Nanobody substitutions against ribonuclease P protein component 1

This site on ribonuclease P protein component 1, from Euryarchaeota, poses a mixed chemical problem. A patch of aliphatic side chains and exposed backbone lies among a glutamate and several arginines, so a binder has to cover nonpolar surface while accommodating charges of both signs. All structures and binding changes described here come from prediction, not from experiment.

Target sequence: MSARKILAVLRSGIIGKEVEVLASPDPSLIGVRGEVIDETRKTLKILRGSKAVVLAKENVVLLIDGLRVDGKLLLGRPEERLKKRYRI

Starting nanobody: QVQLVESGGGLVQAGGSLRLSCAASGRIDSDAFVGWFRQAPGKEREFVAVVKLSTGITDYAHSVKGRFTISRDNAKNTVYLQMNSLKPEDTAVYYCAVKQANYDAGDWQYWGQGTQVTVSS

Predicted complex (target, then binder):
């Protein structure tokens, strides 16, 4: 997968993007899909219809823009990620 | 209605390899997930690997990453698990499962009967 495309996702805000859970310690969450409506340093809140799901970033692997994104790469606030050096 | 049949299990020496197959009959949504799970005696069933059929994008449990590879052949309606560098702790019944694209949290809908993998020292 292109590292350049993944970096663009990490450095553009993800509020408003649709994400899908590819992997989680709780396999029942695999396939959960929704729009990111809130983000903290360690969590994402996604919305599907009227139901909200809070995901721990460090515990999930997400599909975003057709890309596999390890949630650990999303740790921190968006402005912090703009300055991070990633090795992917 | 979907039926899943695993094959390829057996007895193998530590360090060896096995390739498991999960053949599906019936319709699986192109947007579905197929996963491998395993259960050792006296333990809870644990996630091993997953592939999203439409994209081919995969993920793995930490304990198997770098050793196991999940792959798909959509034309044959079959998913594989290549297991390399096997260890005695990989001994378990391996199940394939399907979660159709329903986008909600919940149980996986279809499960195979399982295939035994035994890794001896």
């Amino acid at each position: 997968m292109s590292a350049r495309k993944i970096l663009a996702v990490l450095r553009s805000g993800i509020i408003g993007k649709e994400v899908e859970v590819l992997a989680s310690p709780d396999p029942s969450l695999i396939g959960v899909r929704g729009e990111v409506i809130d983000e903290t340093r360690k969590t994402l809140k996604i919305l599907r219809g009227s139901k909200a799901v809070v995901l721990a970033k460090e515990n999930v692997v997400l599909l975003i823009d057709g890309l596999r994104v390890d949630g650990k790469l999303l740790l921190g606030r968006p402005e912090e990620r703009l300055k991070k050096r990633y090795r992917i | 209605q979907v039926q899943l049949v695993e094959s390829g299990g057996g007895l193998v020496q530590a360090g060896g390899s096995l390739r498991l197959s999960c053949a599906a009959s019936g319709r699986i949504d192109s947007d579905a997930f197929v996963g491998w799970f395993r259960q050792a005696p006296g333990k809870e069933r644990e996630f091993v690997a997953v592939v999203k059929l439409s994209t081919g994008i995969t993920d793995y449990a930490h304990s198997v990453k770098g050793r196991f590879t999940i792959s798909r052949d959509n034309a044959k309606n079959t998913v594989y698990l290549q297991m390399n560098s096997l260890k005695p702790e990989d001994t378990a019944v391996y199940y394939c499962a399907v979660k159709q694209a329903n986008y909600d949290a919940g149980d996986w809908q279809y499960w195979g009967q399982g295939t035994q993998v035994t890794v001896s020292s």

Numbering runs sequentially along each chain and follows no antibody scheme. At the start, binder F33 in CDR1, V50 and I57 in CDR2, and framework F37 and F47 cover the patch formed by target L22, P27, I30 and L63. Binder D31, K52, D59 and D104 form salt bridges with target R33, E20, R68 and R48, respectively. In CDR3, binder K99 hydrogen-bonds to the backbone of target S28 and I30. Each step is made on, and compared with, the baseline, meaning the best design so far.

Step 1. K52R, in CDR2, is predicted to diminish binding sharply. The lysine lies against target E20 and pairs with its charge, close to the positive target R33. Arginine keeps the charge but has a broader head, and the variant has no reliable docked arrangement. It may fit poorly in this particular design, and the baseline keeps lysine.

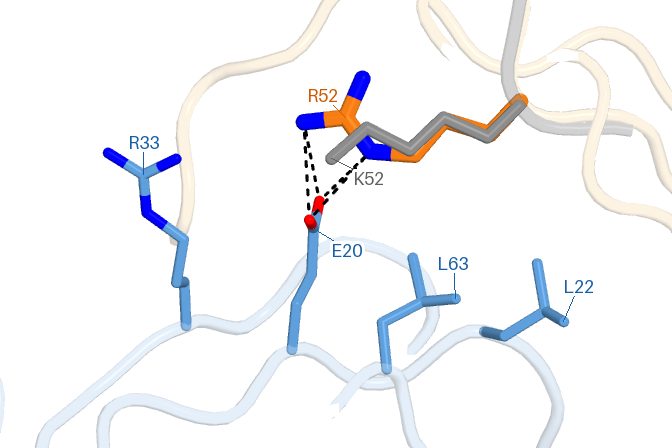
K52R near target E20, L22, R33 and L63, with the old side chain in gray, the new one in orange and target residues in blue. Each close-up shows one of several predicted models, with close polar atoms joined by dashes; a bond that most other predictions lack is treated as absent in the text.

Step 2. W108R, in CDR3, is predicted to boost binding. The tryptophan hydrogen-bonds to the backbone of target P27 and rests on target I30, whereas the arginine makes no lasting contact. The nanobody shifts: its F33 reaches target L63, its F37 reaches target I30, and its F47 moves from target I30 to A23. Binder K52 loses its packing against target E20, and binder Y103 its backbone hydrogen bond with target R33. Removing the indole may let the other aromatic rings settle better on the patch. W108R is carried forward.

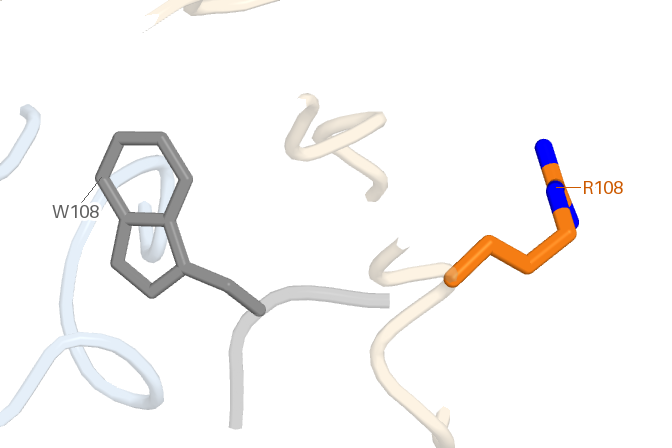
W108R, with the old binder laid onto the new pose and no target residue near enough to draw.

Step 3. I57F, in CDR2, is predicted to be very damaging. The isoleucine meets target L63, and with phenylalanine the nanobody can no longer be placed with confidence. Both side chains are nonpolar, so the wide, rigid ring is the likely difficulty. I57 stays.

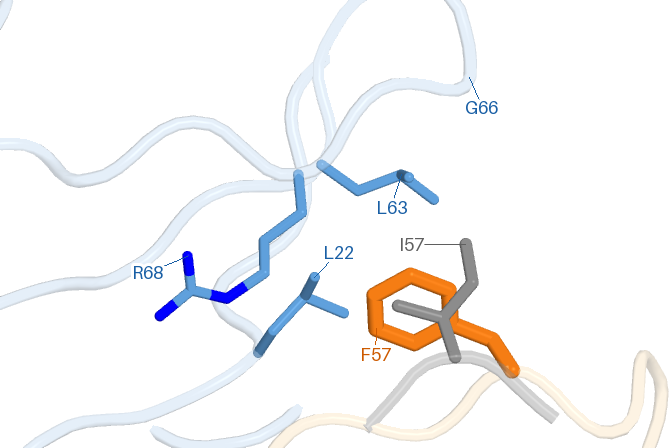
I57F beside target L22, L63, G66 and R68.

Step 4. For D59W, in CDR2, the predicted effect is strongly negative. The aspartate fits against target L22, A23 and V61 and forms a salt bridge with target R68. Tryptophan removes the charge and adds considerable bulk, either of which could explain why no well-defined complex emerges. The substitution is dropped.

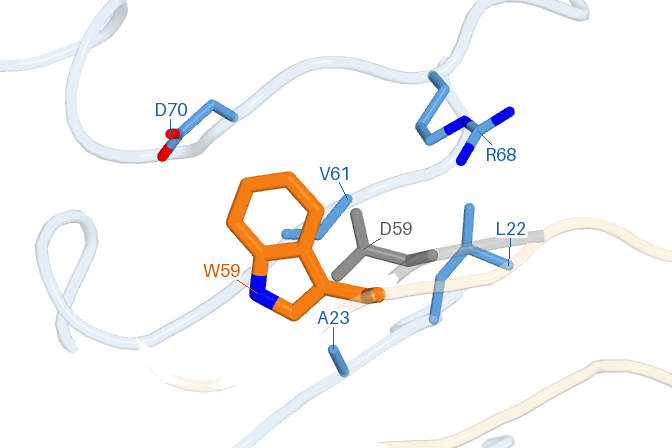
D59W among target L22, A23, V61, R68 and D70.

Step 5. V50Y, also in CDR2, is predicted to be highly harmful. The compact valine sits against target L22 in the middle of the interface. The tyrosine variant has no dependable binding mode, suggesting that there is too little room for a ring and its hydroxyl. The baseline is unchanged.

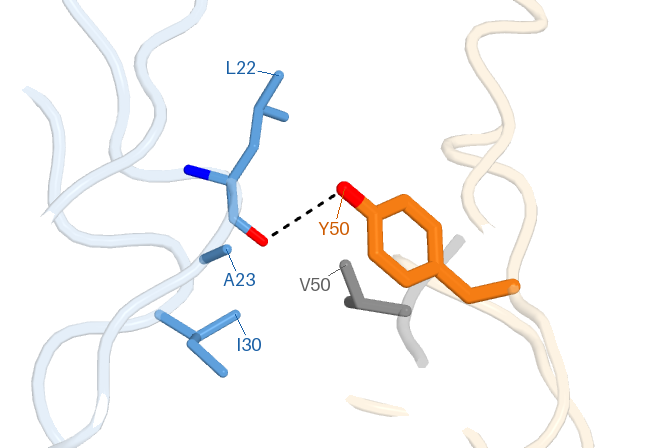
V50Y with target L22, A23 and I30.

Step 6. F33T, in CDR1, is predicted to diminish binding greatly. The phenyl ring spans target E20, L22, I30, G31 and L63. Threonine is small and partly polar, probably unable to cover that stretch, and the nanobody's position becomes uncertain. F33 is retained.

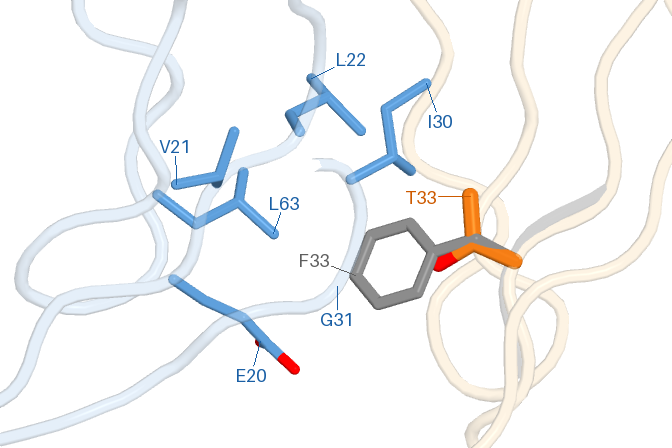
F33T, laid onto the earlier design's pose, with target E20, V21, L22, I30, G31 and L63.

Step 7. Y103P, in CDR3, is predicted to be advantageous. The tyrosine lies along target E18, R33 and G34, hydrogen-bonding to that glutamate and, backbone to backbone, to target G49. Proline has no persistent partner here. Binder D31 also loses its salt bridge with target R33, and binder F33 its contact with target L63. These losses do not explain the gain, though proline may restrict the loop to a useful shape. Y103P joins W108R in the baseline.

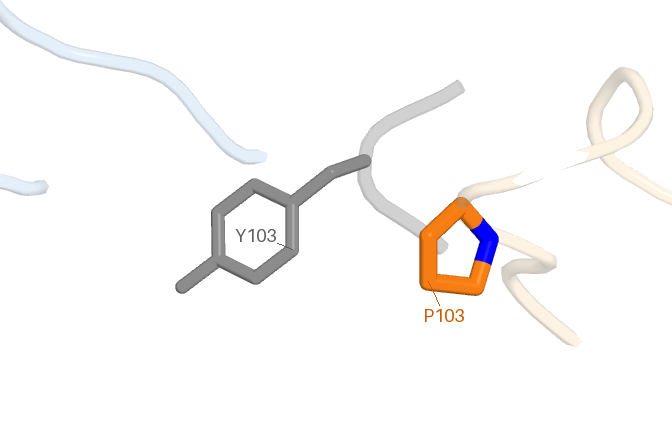
Y103P, with the old binder superimposed on the new pose and no target residue within drawing range.

Step 8. K52R, now made on the baseline containing W108R/Y103P, is predicted to be harmful. Both lysine and arginine form a salt bridge with target E20, but arginine also brings its charge near target R33. That repulsion may be a cost that nothing in this design offsets. Lysine remains.

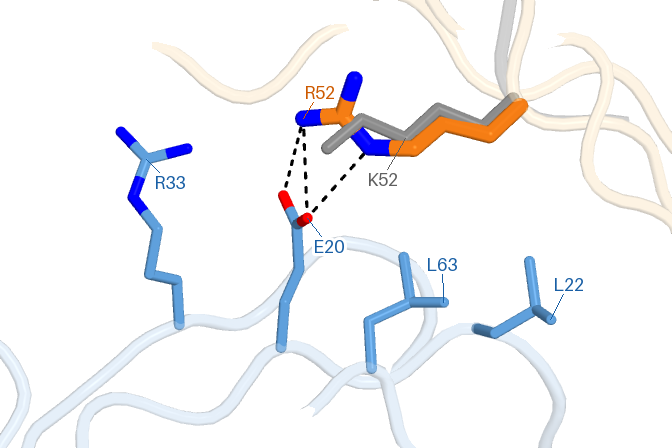
K52R beside target E20, L22, R33 and L63.

Step 9. I57M is predicted to be tolerated, leaving binding about the same. Isoleucine touches target L22, L63 and R68 in this baseline, while methionine keeps only L63. Read alongside step 3, this suggests that the position accepts an aliphatic chain against target L63 more readily than a ring. With no clear gain, the baseline keeps I57.

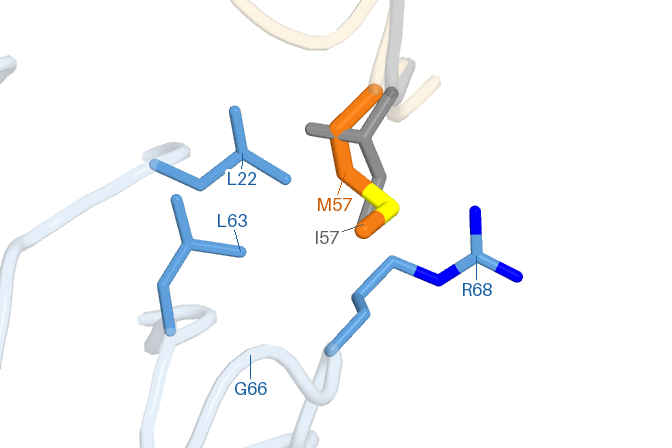
I57M near target L22, L63, G66 and R68.

Step 10. The predicted effect of K52G is strongly negative. Glycine removes the side chain that pairs with target E20, and no convincing docked structure results. Loss of the salt bridge is a plausible cause, although added flexibility in CDR2 could contribute. The variant is set aside.

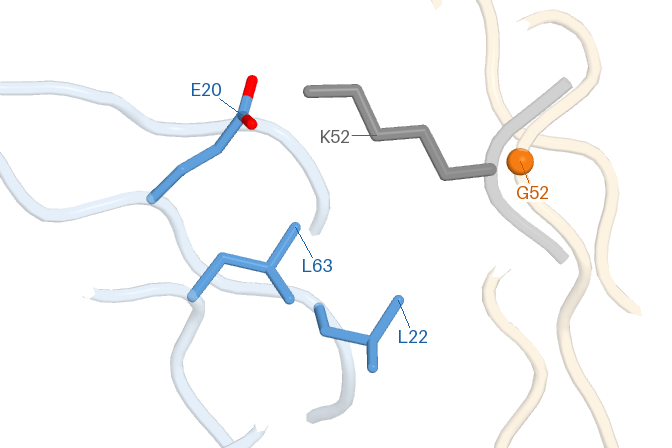
K52G, placed on the earlier design's pose, with target E20, L22 and L63.

Step 11. Q109D, near the end of CDR3, is predicted to diminish binding. Glutamine only grazes target P27 and S28, and aspartate holds no steady contact. Meanwhile, binder K99 trades its hydrogen bonds to the backbone of target S28 and I30 for bonding to the backbone of target P27. The new negative charge may draw the lysine out of a better position. Q109D is not kept.

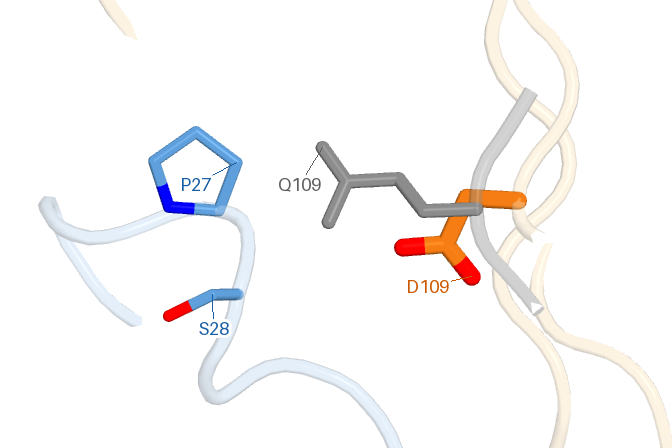
Q109D next to target P27 and S28.

Step 12. K52R/T58S/Q109L, spanning CDR2 and CDR3, is predicted to boost binding. Binder R52 maintains the salt bridge with target E20 and again approaches target R33. Where binder T58 only brushes target L22 and R68, S58 hydrogen-bonds to R68 through its backbone. Binder L109 turns a marginal contact into nonpolar packing against target P27. Since K52R alone is unfavorable on this same baseline, one or both companions presumably compensate for it or change its fit, but their contributions cannot be separated. All three enter the baseline.

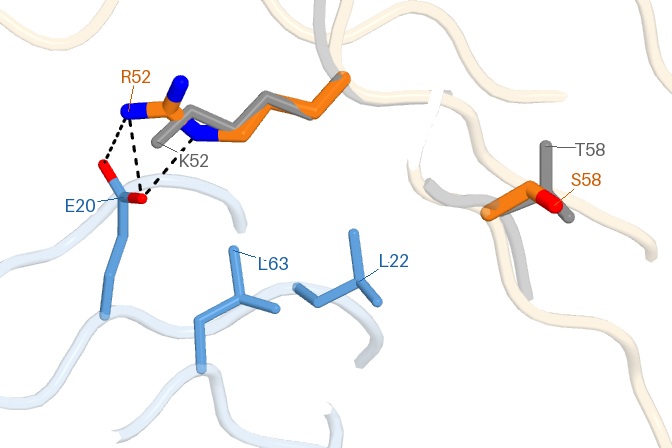
K52R and T58S with target E20, L22 and L63.

Step 13. D59M is predicted to be severely damaging. The aspartate nestles against target L22, A23, V61 and R68 and pairs with the arginine's charge. Methionine could in principle suit the nonpolar neighbors, yet the complex becomes poorly defined. Together with D59W, this points to a need for negative charge, a short side chain, or both. D59 stays.

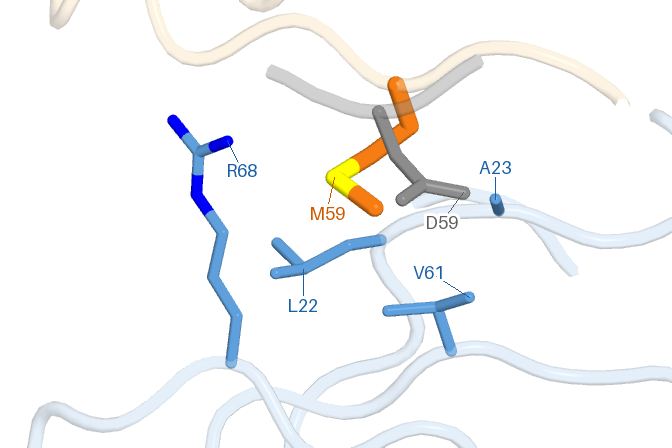
D59M among target L22, A23, V61 and R68.

Step 14. For F33R/A101Y/P103S, in CDR1 and CDR3, the predicted effect is heavily negative. In the baseline, binder F33 covers target E20, L22, I30 and G31, binder A101 touches target G31, and binder P103 now rests against target R48. The variant cannot be reliably positioned. Putting a charge on the nonpolar patch is a reasonable suspect given step 6, but the added bulk at 101 or a looser loop at 103 could also matter. None is carried forward.

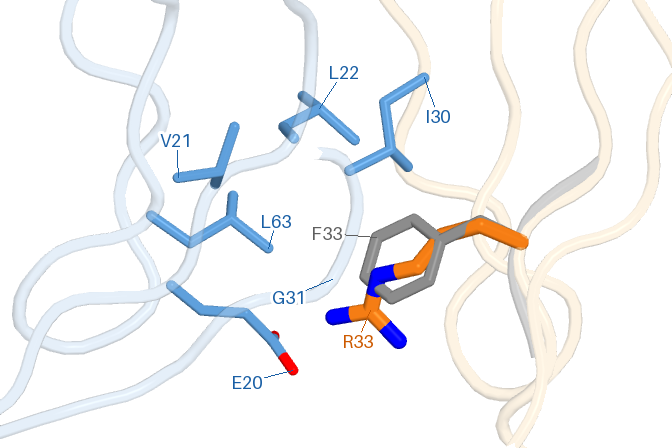
Binder F33R, laid onto the earlier design's pose, with target E20, V21, L22, I30, G31 and L63.

Step 15. D107A, in CDR3, is predicted to be harmful. The aspartate forms a salt bridge with target R48, while alanine finds no stable partner. Binder A101 also loses contact with target G31, so the charge pair may help hold this stretch of loop against the target. The baseline retains D107.

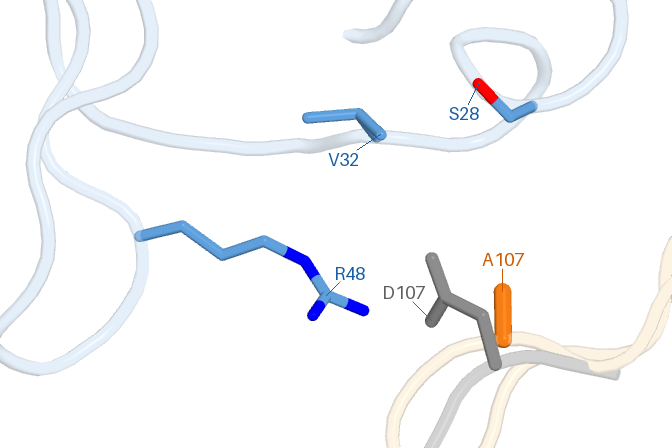
D107A near target S28, V32 and R48.

Step 16. A101W, in CDR3, is predicted to diminish binding. Alanine fits against target G31, but the much larger tryptophan makes no consistent contact. Binder S58 loses its backbone hydrogen bond to target R68, and binder K65, in the framework, comes near that like-charged arginine. The indole probably cannot occupy the alanine's place and may tilt the nanobody. A101 stays.

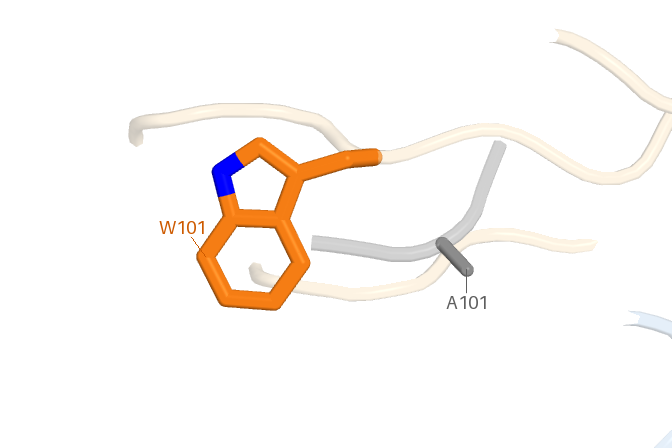
A101W, with the old binder overlaid on the new pose and no target residue close enough to show.

The best design overall comes from step 12 and carries K52R/T58S/Y103P/W108R/Q109L. It is predicted to bind far better than the starting nanobody, and its interface is modelled with confidence.

Final nanobody: QVQLVESGGGLVQAGGSLRLSCAASGRIDSDAFVGWFRQAPGKEREFVAVVRLSTGISDYAHSVKGRFTISRDNAKNTVYLQMNSLKPEDTAVYYCAVKQANPDAGDRLYWGQGTQVTVSS

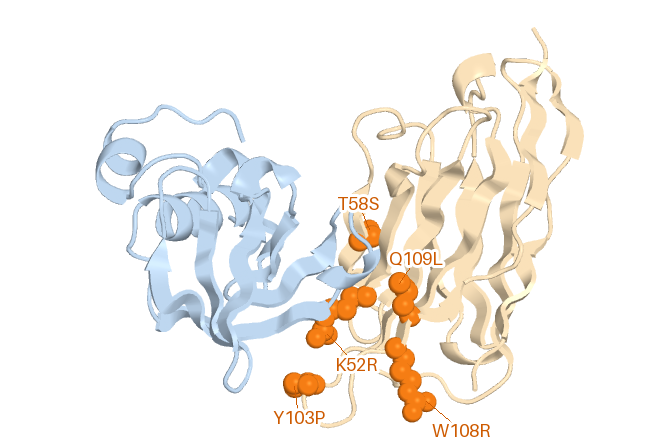
The whole final complex, with the target in pale blue, the binder in pale orange and side chains that differ from the start as orange spheres.

The predictions favor a closely fitted nonpolar center. Binder F33 lays an aromatic ring across target L22, I30 and G31, compact V50 meets target L22 and A23, and isoleucine or methionine at binder position 57 meets target L63. Framework F37, F47 and W111, with L109 in CDR3, extend the coverage over target A23, P27 and I30, although those framework positions are not tested by substitution.

Around that center, the predictions favor complementary charges: aspartate at binder position 59 for target R68, aspartate at 107 for target R48, and a positive side chain at 52 for target E20. Lysine is the safer choice at 52, since arginine appears in an improved design only alongside T58S/Q109L. The favored CDR3 has a small residue at 101, proline at 103 and arginine in place of tryptophan at 108, with K99 hydrogen-bonded to the backbone of target S28 and I30. Positions 103 and 108 show that giving up direct contacts can accompany better predicted binding.

The changes to avoid, by these predictions, are aromatic bulk at binder positions 50, 57, 59 and 101, loss of the ring at 33, removal of the charges at 52, 59 and 107, and an aspartate at 109.